# Editing an antibody Fv against the GcrA cell cycle regulator

Target, GcrA cell cycle regulator from Nitrobacteraceae (possibly a single domain; residues unprefixed): MMPLIRPWSAEESEKLKAMAEAGASPIKIAAAMKRNVQAVRRQANRLGISLPTTRETRKRQRALEAEATRSSA

Starting Fv (heavy chain H: and light chain L:, each numbered sequentially): VH: EVQLAESGGGLVQPGGSLRLSCAASGFTFSDYAMHWVRQVTGNGLEWVSTISDGGSTYYSDSVKGRFTVSRENAKNALFLQINGLRAGDTAVYYCARGEPGTRSYFALWGRGTLVTVSS VL: DIQMTQSPSSLSASLGDRVTITCRASQTVGFSVNWYQQKPGKAPKLLIYGTAVLAIGVPSRFSGSGSGTDFTLTISSLQPEDFATYYCQQGYDTSSLTFGQGTRLEIK

The two are predicted to dock like this:
Amino acid sequence: MMPLIRPWSAEESEKLKAMAEAGASPIKIAAAMKRNVQAVRRQANRLGISLPTTRETRKRQRALEAEATRSSA
Amino acid sequence: EVQLAESGGGLVQPGGSLRLSCAASGFTFSDYAMHWVRQVTGNGLEWVSTISDGGSTYYSDSVKGRFTVSRENAKNALFLQINGLRAGDTAVYYCARGEPGTRSYFALWGRGTLVTVSS
Amino acid sequence: DIQMTQSPSSLSASLGDRVTITCRASQTVGFSVNWYQQKPGKAPKLLIYGTAVLAIGVPSRFSGSGSGTDFTLTISSLQPEDFATYYCQQGYDTSSLTFGQGTRLEIK
């Protein structure tokens, strides 16, 4: 019986990168690529790609960090 | 509520000018690239111009030298100055927003403003 | 400029049908193809970005696929509200974004 583990091809890694750059969340990428979320997270980590957990949460955190930097000046 | 609202369209003679405006609300305007996309009645969509979150500007070849895109982040406003108007510029002009960190697609659209160029 | 050619230009289909619309780029656009729906008198609405990622609020009957130069939009079970014109758009060359010419979908 063939193993069920599916390695990531170069093409699939490029697709992951393109979706991450377009701002897709790990759950959205997993659905689009028909992969589980943990496989997506592991491959993004190998490639050094930051994945948003949610767009709203990441945007809020960056806004708060920008405000803190400006206030401490 | 996240919204884009265009204004400034109207009837103009060939060679004339208009200034289109887009009012944005419900999001941090300065974080986004903003776009103009137009549509001739009964025809397809054509990208016109982009201004990045950093202020870099890009134009389709059909409008270079005649159109100027600008933004006023303090007013949450996008503008398009359209000069040297021709019959082929008659279209509905849409204001569109991308997503942070990309200018490759148009996630949010306004309702459009009609520009008519007639003799 | 990268030309995007859609096929067919128009089609009619029955409720419940599986519908496929194709989009071909004149050169590679990687995975940077987006799809929009436009109903008469309305602004376009983003359906799919990054080839296959559904935009917020888009029903799961919509799906996208493809790579390089050949891309498809599929509606798995056509509903009455899917009567519209559909556009593909490449986002690979961000200095010269281009759309397909559109596909008008009519419901029989």
């Amino acid at each position: 019986m063939m193993p069920l583990i599916r390695p990531w091809s170069a093409e699939e890694s490029e697709k992951l990168k393109a979706m991450a750059e377009a701002g897709a969340s790990p759950i959205k990428i997993a659905a689009a690529m028909k992969r589980n979320v943990q496989a997506v997270r592991r491959q993004a980590n190998r490639l050094g790609i930051s994945l948003p957990t949610t767009r709203e949460t990441r945007k809020r955190q960056r806004a708060l960090e920008a405000e803190a930097t400006r206030s401490s000046a | 509520e996240v919204q884009l609202a265009e204004s400034g369209g109207g009837l103009v003679q060939p060679g004339g000018s208009l200034r289109l405006s887009c009012a944005a609300s419900g999001f941090t305007f300065s974080d986004y690239a903003m776009h103009w996309v137009r549509q001739v009645t009964g025809n397809g969509l054509e990208w016109v111009s982009t201004i990045s979150d950093g202020g870099s500007t890009y134009y389709s070849d059909s409008v270079k030298g005649r159109f100027t895109v600008s933004r006023e982040n303090a007013k949450n406003a996008l503008f398009l100055q359209i000069n040297g108007l021709r019959a082929g510029d008659t279209a509905v002009y849409y204001c569109a927003r991308g997503e942070p960190g990309t200018r490759s697609y148009f996630a949010l659209w306004g309702r459009g403003t009609l520009v008519t160029v007639s003799s | 400029d990268i030309q995007m050619t859609q096929s067919p230009s128009s089609l009619s289909a029955s409720l419940g049908d599986r519908v496929t619309i194709t989009c071909r780029a004149s050169q590679t656009v990687g995975f940077s193809v987006n799809w929009y729906q436009q109903k008469p008198g309305k602004a376009p609405k983003l359906l799919i970005y990054g080839t296959a990622v559904l935009a917020i609020g888009v029903p799961s009957r919509f799906s996208g696929s493809g790579s390089g130069t050949d891309f498809t939009l599929t509606i798995s079970s056509l509903q009455p509200e899917d009567f519209a014109t559909y556009y593909c758009q490449q986002g690979y060359d961000t200095s010269s974004l281009t759309f397909g010419q559109g596909t008008r979908l009519e419901i029989k």

All structures and binding outcomes here are computed predictions, not measurements.

## Step 1. L:T94S

L:T94, in CDR-L3, has no stable contact with the target, and serine removes its methyl group. Predicted binding outlook for L:T94S: likely neutral.

The pose moves, but the serine finds no lasting partner either. The methyl probably contributes little to the interface, and the starting design remains the baseline.

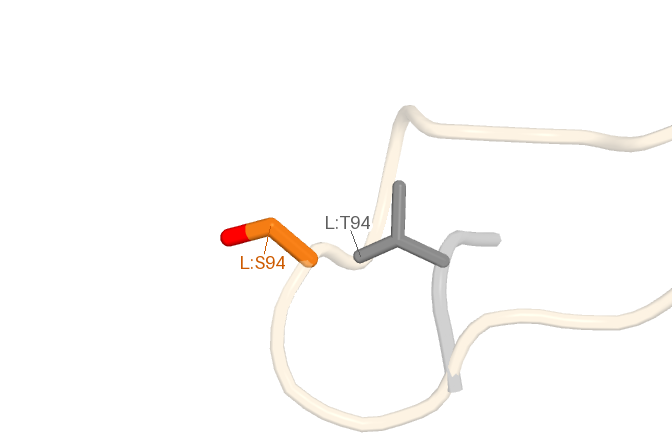
L:T94S with the old side chain in gray and the new in orange; target residues, blue in these close-ups, are too distant to appear. The close-ups each come from a single predicted structure, whose polar contacts are dashed; a bond that most other predictions lack is treated as absent in the text.

## Step 2. L:F31Y

L:F31, in CDR-L1, lies against E11, E14 and K15 on a target helix. Tyrosine adds a hydroxyl to its ring. Outcome for L:F31Y: predicted to bind more loosely than the baseline.

In a shifted pose, the tyrosine hydrogen-bonds to the E11 backbone and rests on E14, K15 and A18. The added contacts do not explain the loss, though making room for the hydroxyl may cost more than the bond returns. L:F31 stays.

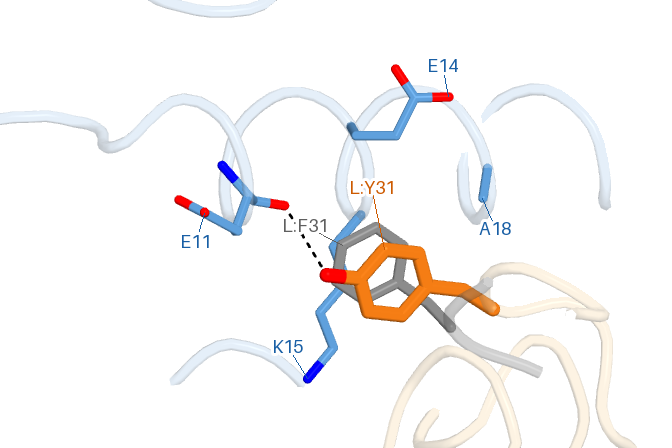
L:F31Y beside target residues E11, E14, K15 and A18.

## Step 3. L:F31I

The same ring over E11, E14 and K15 becomes isoleucine, which is hydrophobic but branched. My reading of the prediction is that L:F31I weakens binding greatly.

No reliable pose emerges, so new contacts cannot be assigned. A flat ring can cover the aliphatic stems of glutamate and lysine, and a shorter, branched side chain probably cannot match that fit. The edit is dropped.

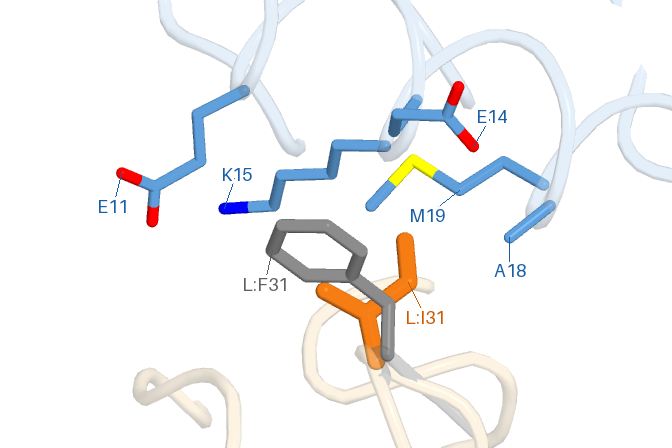
L:F31I overlaid on the baseline pose, with target residues E11, E14, K15, A18 and M19.

## Step 4. L:A52L

L:A52, in CDR-L2, grazes the target's M19 and A32. Leucine adds three carbons. Predicted binding outlook for L:A52L: strongly negative.

The complex has no dependable geometry. Alanine's light contact apparently does not signal a cavity to fill, and leucine may crowd the target or disturb its own loop. The baseline keeps alanine.

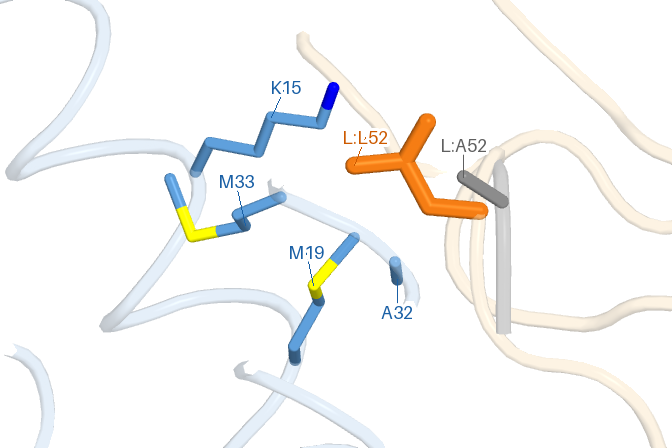
L:A52L placed on the baseline pose, near target residues K15, M19, A32 and M33.

## Step 5. H:G101A

H:G101, in CDR-H3, only brushes the target's E21. Alanine adds a methyl and restricts the backbone. Outcome for H:G101A: predicted to be about on par with the baseline.

The alanine is just as marginal against E21. The pose adjusts and L:F31 picks up contact with A18, with no clear net benefit. Glycine's flexibility seems dispensable here, but the edit is not carried forward.

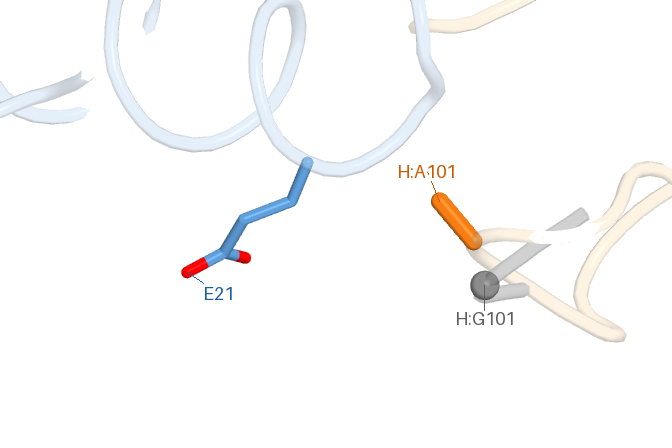
H:G101A near target residue E21, with the old binder overlaid on the new pose.

## Step 6. L:G50E

L:G50, in CDR-L2, makes faint contact with the target's M19. Glutamate introduces a long, charged side chain. Going by the prediction, my guess is that L:G50E sharply weakens binding.

The variant settles into no trustworthy pose. A carboxylate beside M19 would probably lose water without gaining a partner, and its length may also cause crowding. The baseline is unchanged.

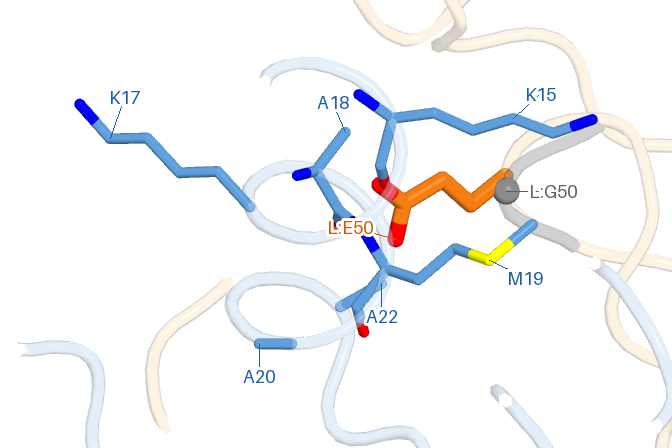
L:G50E overlaid on the baseline pose, among target residues K15, K17, A18, M19, A20 and A22.

## Step 7. H:Y32Q

H:Y32, in CDR-H1, has no persistent target contact. Glutamine replaces its ring with a flexible amide. Predicted binding outlook for H:Y32Q: likely neutral.

The pose changes, yet glutamine does not engage the target either. This position probably lies outside the binding surface, and the edit is set aside.

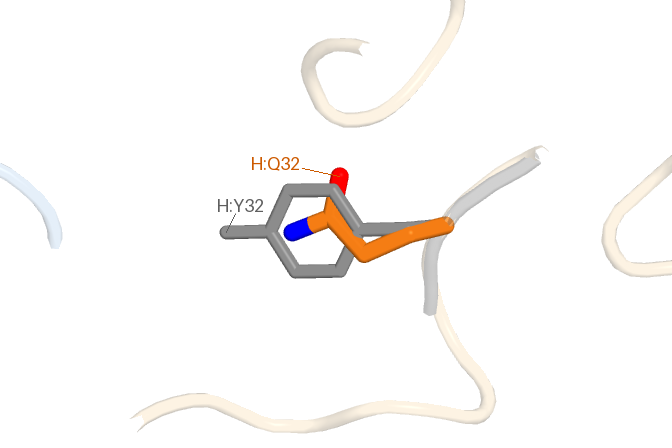
H:Y32Q with the old binder overlaid on the new pose and no target residue near enough to draw.

## Step 8. H:E99P

H:E99, in CDR-H3, makes no regular contact with the target. Proline removes its charge and constrains the backbone. Outcome for H:E99P: binding is expected to be looser than the baseline's.

The pose shifts and proline just reaches A22, which does not account for the loss. The edit may distort the loop that presents H:Y105 to the target. H:E99 is retained.

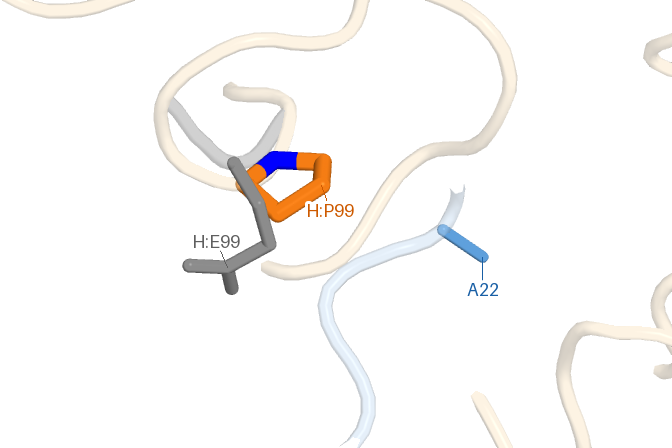
H:E99P near target residue A22, with the old binder placed on the new pose.

## Step 9. L:L54Y

L:L54, in CDR-L2, hydrogen-bonds through its backbone to the target's K28. Tyrosine swaps the aliphatic side chain for a larger aromatic one. I read the prediction as L:L54Y leaving binding about unchanged.

The bond to K28 survives a shift in pose. Because it comes from the main chain, side-chain identity probably matters little as long as the loop holds its shape. The baseline keeps leucine.

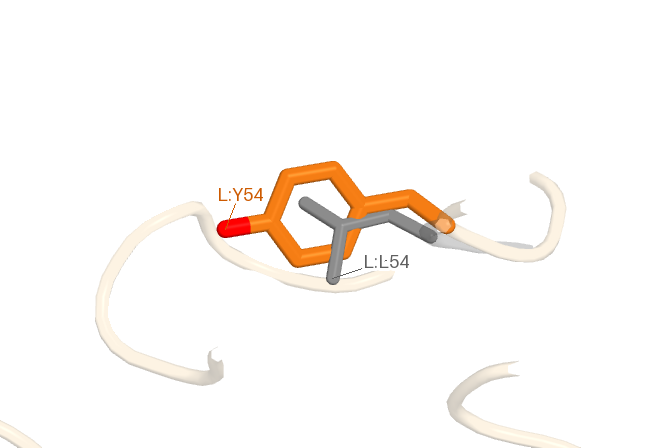
L:L54Y with the old binder overlaid on the new pose; no target residue is close enough to be shown.

## Step 10. H:Y32A

H:Y32, still without a steady target partner, is now cut back to a methyl group. Predicted binding outlook for H:Y32A: likely neutral.

The pose moves, and alanine forms no lasting contact. Together with glutamine in step 7, this suggests that the interface does not depend on the ring. The edit is not adopted.

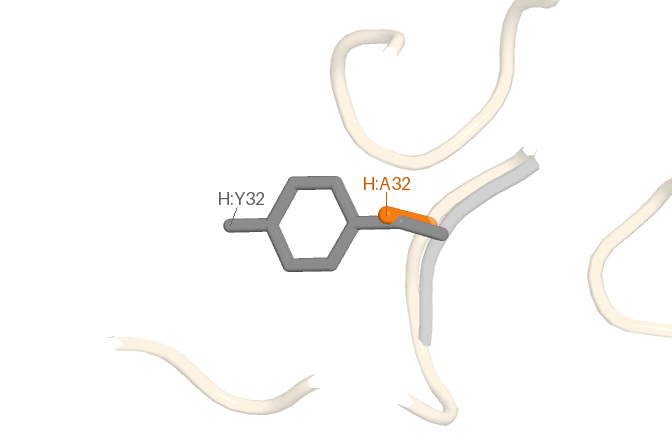
H:Y32A with the old binder placed on the new pose and no target residue within drawing range.

## Step 11. L:A52S

L:A52, in light contact with M19 and A32, gains a hydroxyl with little change in size. Outcome for L:A52S: predicted to bind far more loosely than the baseline.

No credible pose is found. Bulk alone is unlikely to explain losses with both leucine and serine, so the site probably needs a side chain that is both small and nonpolar. Alanine stays.

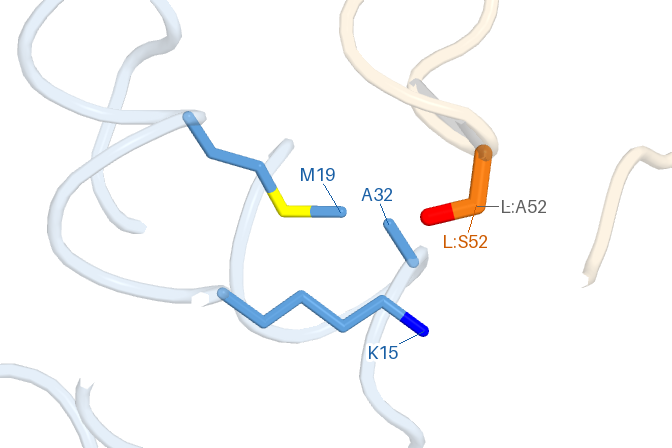
L:A52S overlaid on the baseline pose, near target residues K15, M19 and A32.

## Step 12. H:Y105W

H:Y105, in CDR-H3, rests on the target's A22 and hydrogen-bonds to its backbone. Tryptophan offers a larger ring system and no hydroxyl. My guess from the prediction is that H:Y105W weakens binding.

The resulting pose is too uncertain to supply contacts. Tryptophan's ring NH sits differently from a tyrosine hydroxyl, so it probably cannot reproduce both the bond and the packing. The edit is dropped.

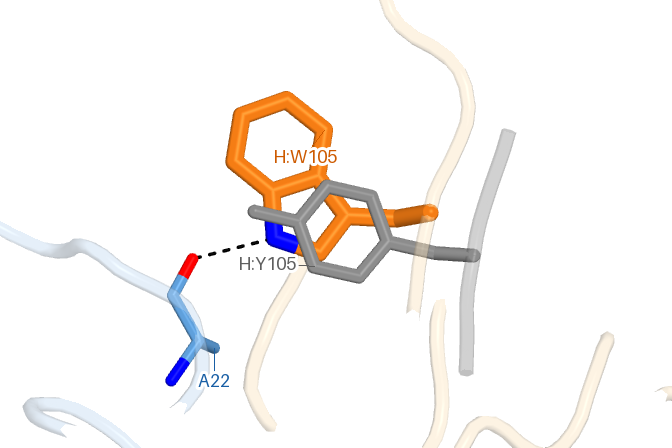
H:Y105W beside target residue A22.

## Step 13. L:F31N

L:F31, the ring covering E11, E14 and K15, becomes a small, polar asparagine. Predicted binding outlook for L:F31N: strongly negative.

The variant has no well-defined pose. Although these target residues are charged, the useful contact seems to be with their nonpolar stems. Tyrosine loses less than isoleucine or asparagine, which points to a need for an aromatic face. Phenylalanine stays.

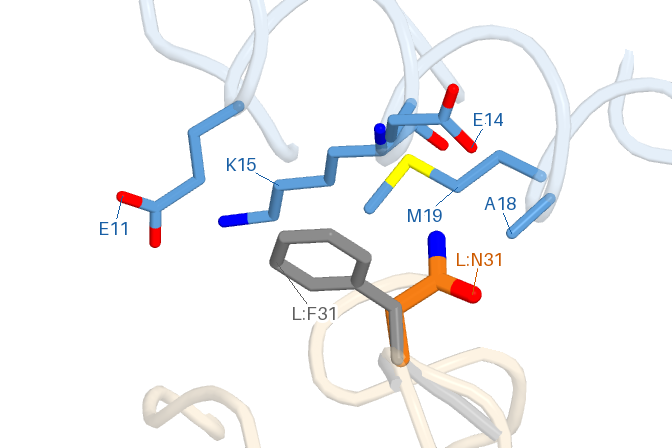
L:F31N placed on the baseline pose, with target residues E11, E14, K15, A18 and M19.

## Step 14. L:I56E

L:I56, in CDR-L2, has no consistent contact with the target. Glutamate replaces this hydrophobic side chain with an acidic one. Outcome for L:I56E: predicted to bind more tightly than the baseline.

L:E56 forms a salt bridge with K28, a residue already engaged by L:V53 and the L:L54 backbone. The gain probably comes from giving that lysine an opposite charge, a partner that glutamate at L:50 may have lacked. This variant becomes the baseline.

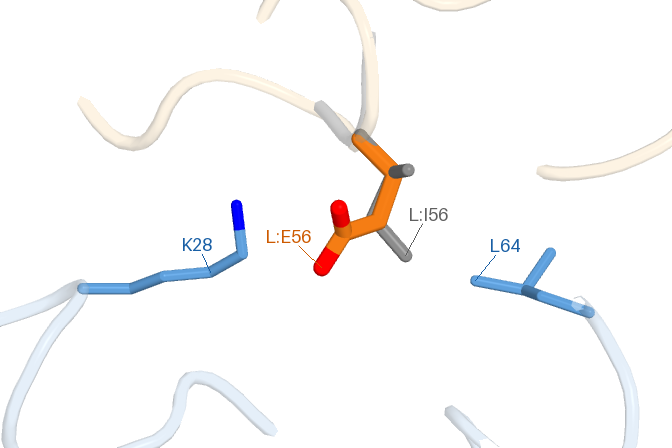
L:I56E with target residues K28 and L64, the old binder overlaid on the new pose.

## Step 15. H:T102V

H:T102, in CDR-H3, skims the target's E21 and A22. On the baseline carrying L:I56E, valine exchanges its hydroxyl for a methyl. My reading of the prediction is that H:T102V strengthens binding.

The pose shifts and H:V102 sits against A22. Valine has nearly the same shape as threonine, so the benefit probably comes from a fully nonpolar surface meeting the alanine. The edit joins L:I56E in the baseline.

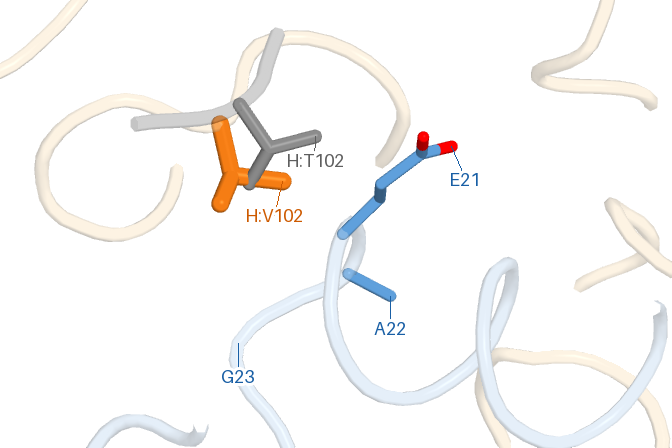
H:T102V near target residues E21, A22 and G23, with the old binder placed on the new pose.

## Step 16. L:G50A

L:G50, at the edge of contact with M19, receives a methyl group on the baseline carrying L:I56E and H:T102V. Predicted binding outlook for L:G50A: likely positive.

With a shift in pose, L:A50 now packs against M19. Given the large loss with glutamate in step 6, this looks like a small hydrophobic gap that a methyl fills well. The edit is kept.

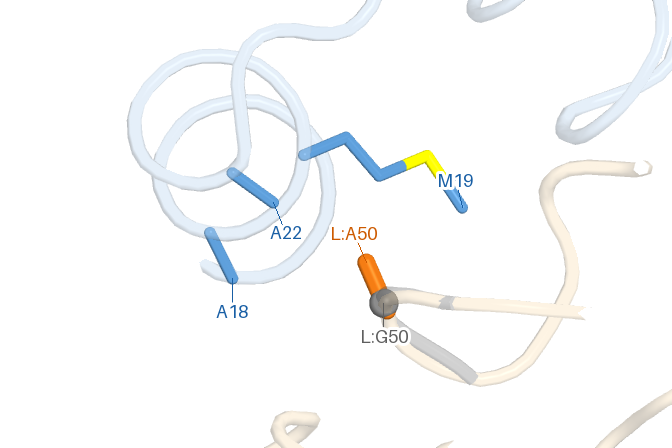
L:G50A near target residues A18, M19 and A22, with the old binder overlaid on the new pose.

## The best design

The best design combines L:I56E, H:T102V and L:G50A. It is predicted to bind far better than the starting Fv, and its interface is modelled with confidence. L:F31 also reaches A18 in this complex.

Final sequence: VH: EVQLAESGGGLVQPGGSLRLSCAASGFTFSDYAMHWVRQVTGNGLEWVSTISDGGSTYYSDSVKGRFTVSRENAKNALFLQINGLRAGDTAVYYCARGEPGVRSYFALWGRGTLVTVSS VL: DIQMTQSPSSLSASLGDRVTITCRASQTVGFSVNWYQQKPGKAPKLLIYATAVLAEGVPSRFSGSGSGTDFTLTISSLQPEDFATYYCQQGYDTSSLTFGQGTRLEIK

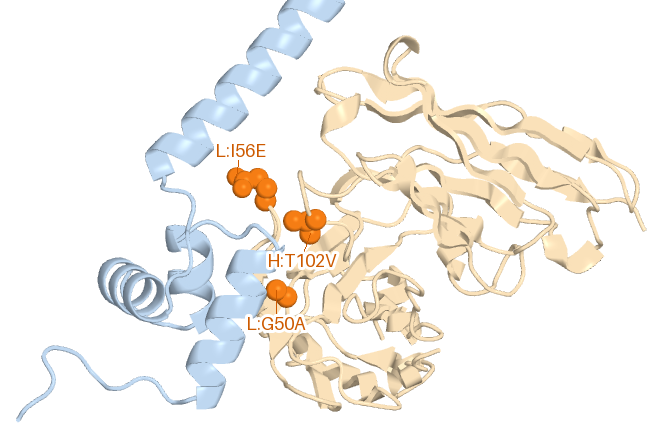
The whole final complex, with the target in pale blue, the binder in pale orange and side chains that differ from the start as orange spheres.

## What this target wants from a binder

The predictions favor close nonpolar packing around the target's M19, A22 and A24. CDR-L2 and the adjoining framework supply much of it: L:A50 meets M19, L:V53 spans M19, A24 and K28, and L:Y49 covers A22 and A24. L:Y49 and L:V53 were never edited, so their roles are inferred from contacts alone. Alanine is the favored residue at both L:50 and L:52.

Along the helix face formed by E11, E14, K15 and A18, the predictions favor phenylalanine at L:31. At A22 they favor valine at H:102 and tyrosine at H:105, which both packs and bonds to the target backbone. K28 is best served by an acidic side chain at L:56, alongside the backbone hydrogen bond from L:54, where leucine and tyrosine fare alike.

The predictions disfavor glutamate at L:50, a bulkier or more polar residue at L:52, and the loss or hydroxylation of the ring at L:31. Tryptophan at H:105 and proline at H:99 are also best avoided. The edits tried at H:32, H:101 and L:94 make little difference. The computed gains come from adding a well-matched charge or a little nonpolar surface where the old residue made little or no contact.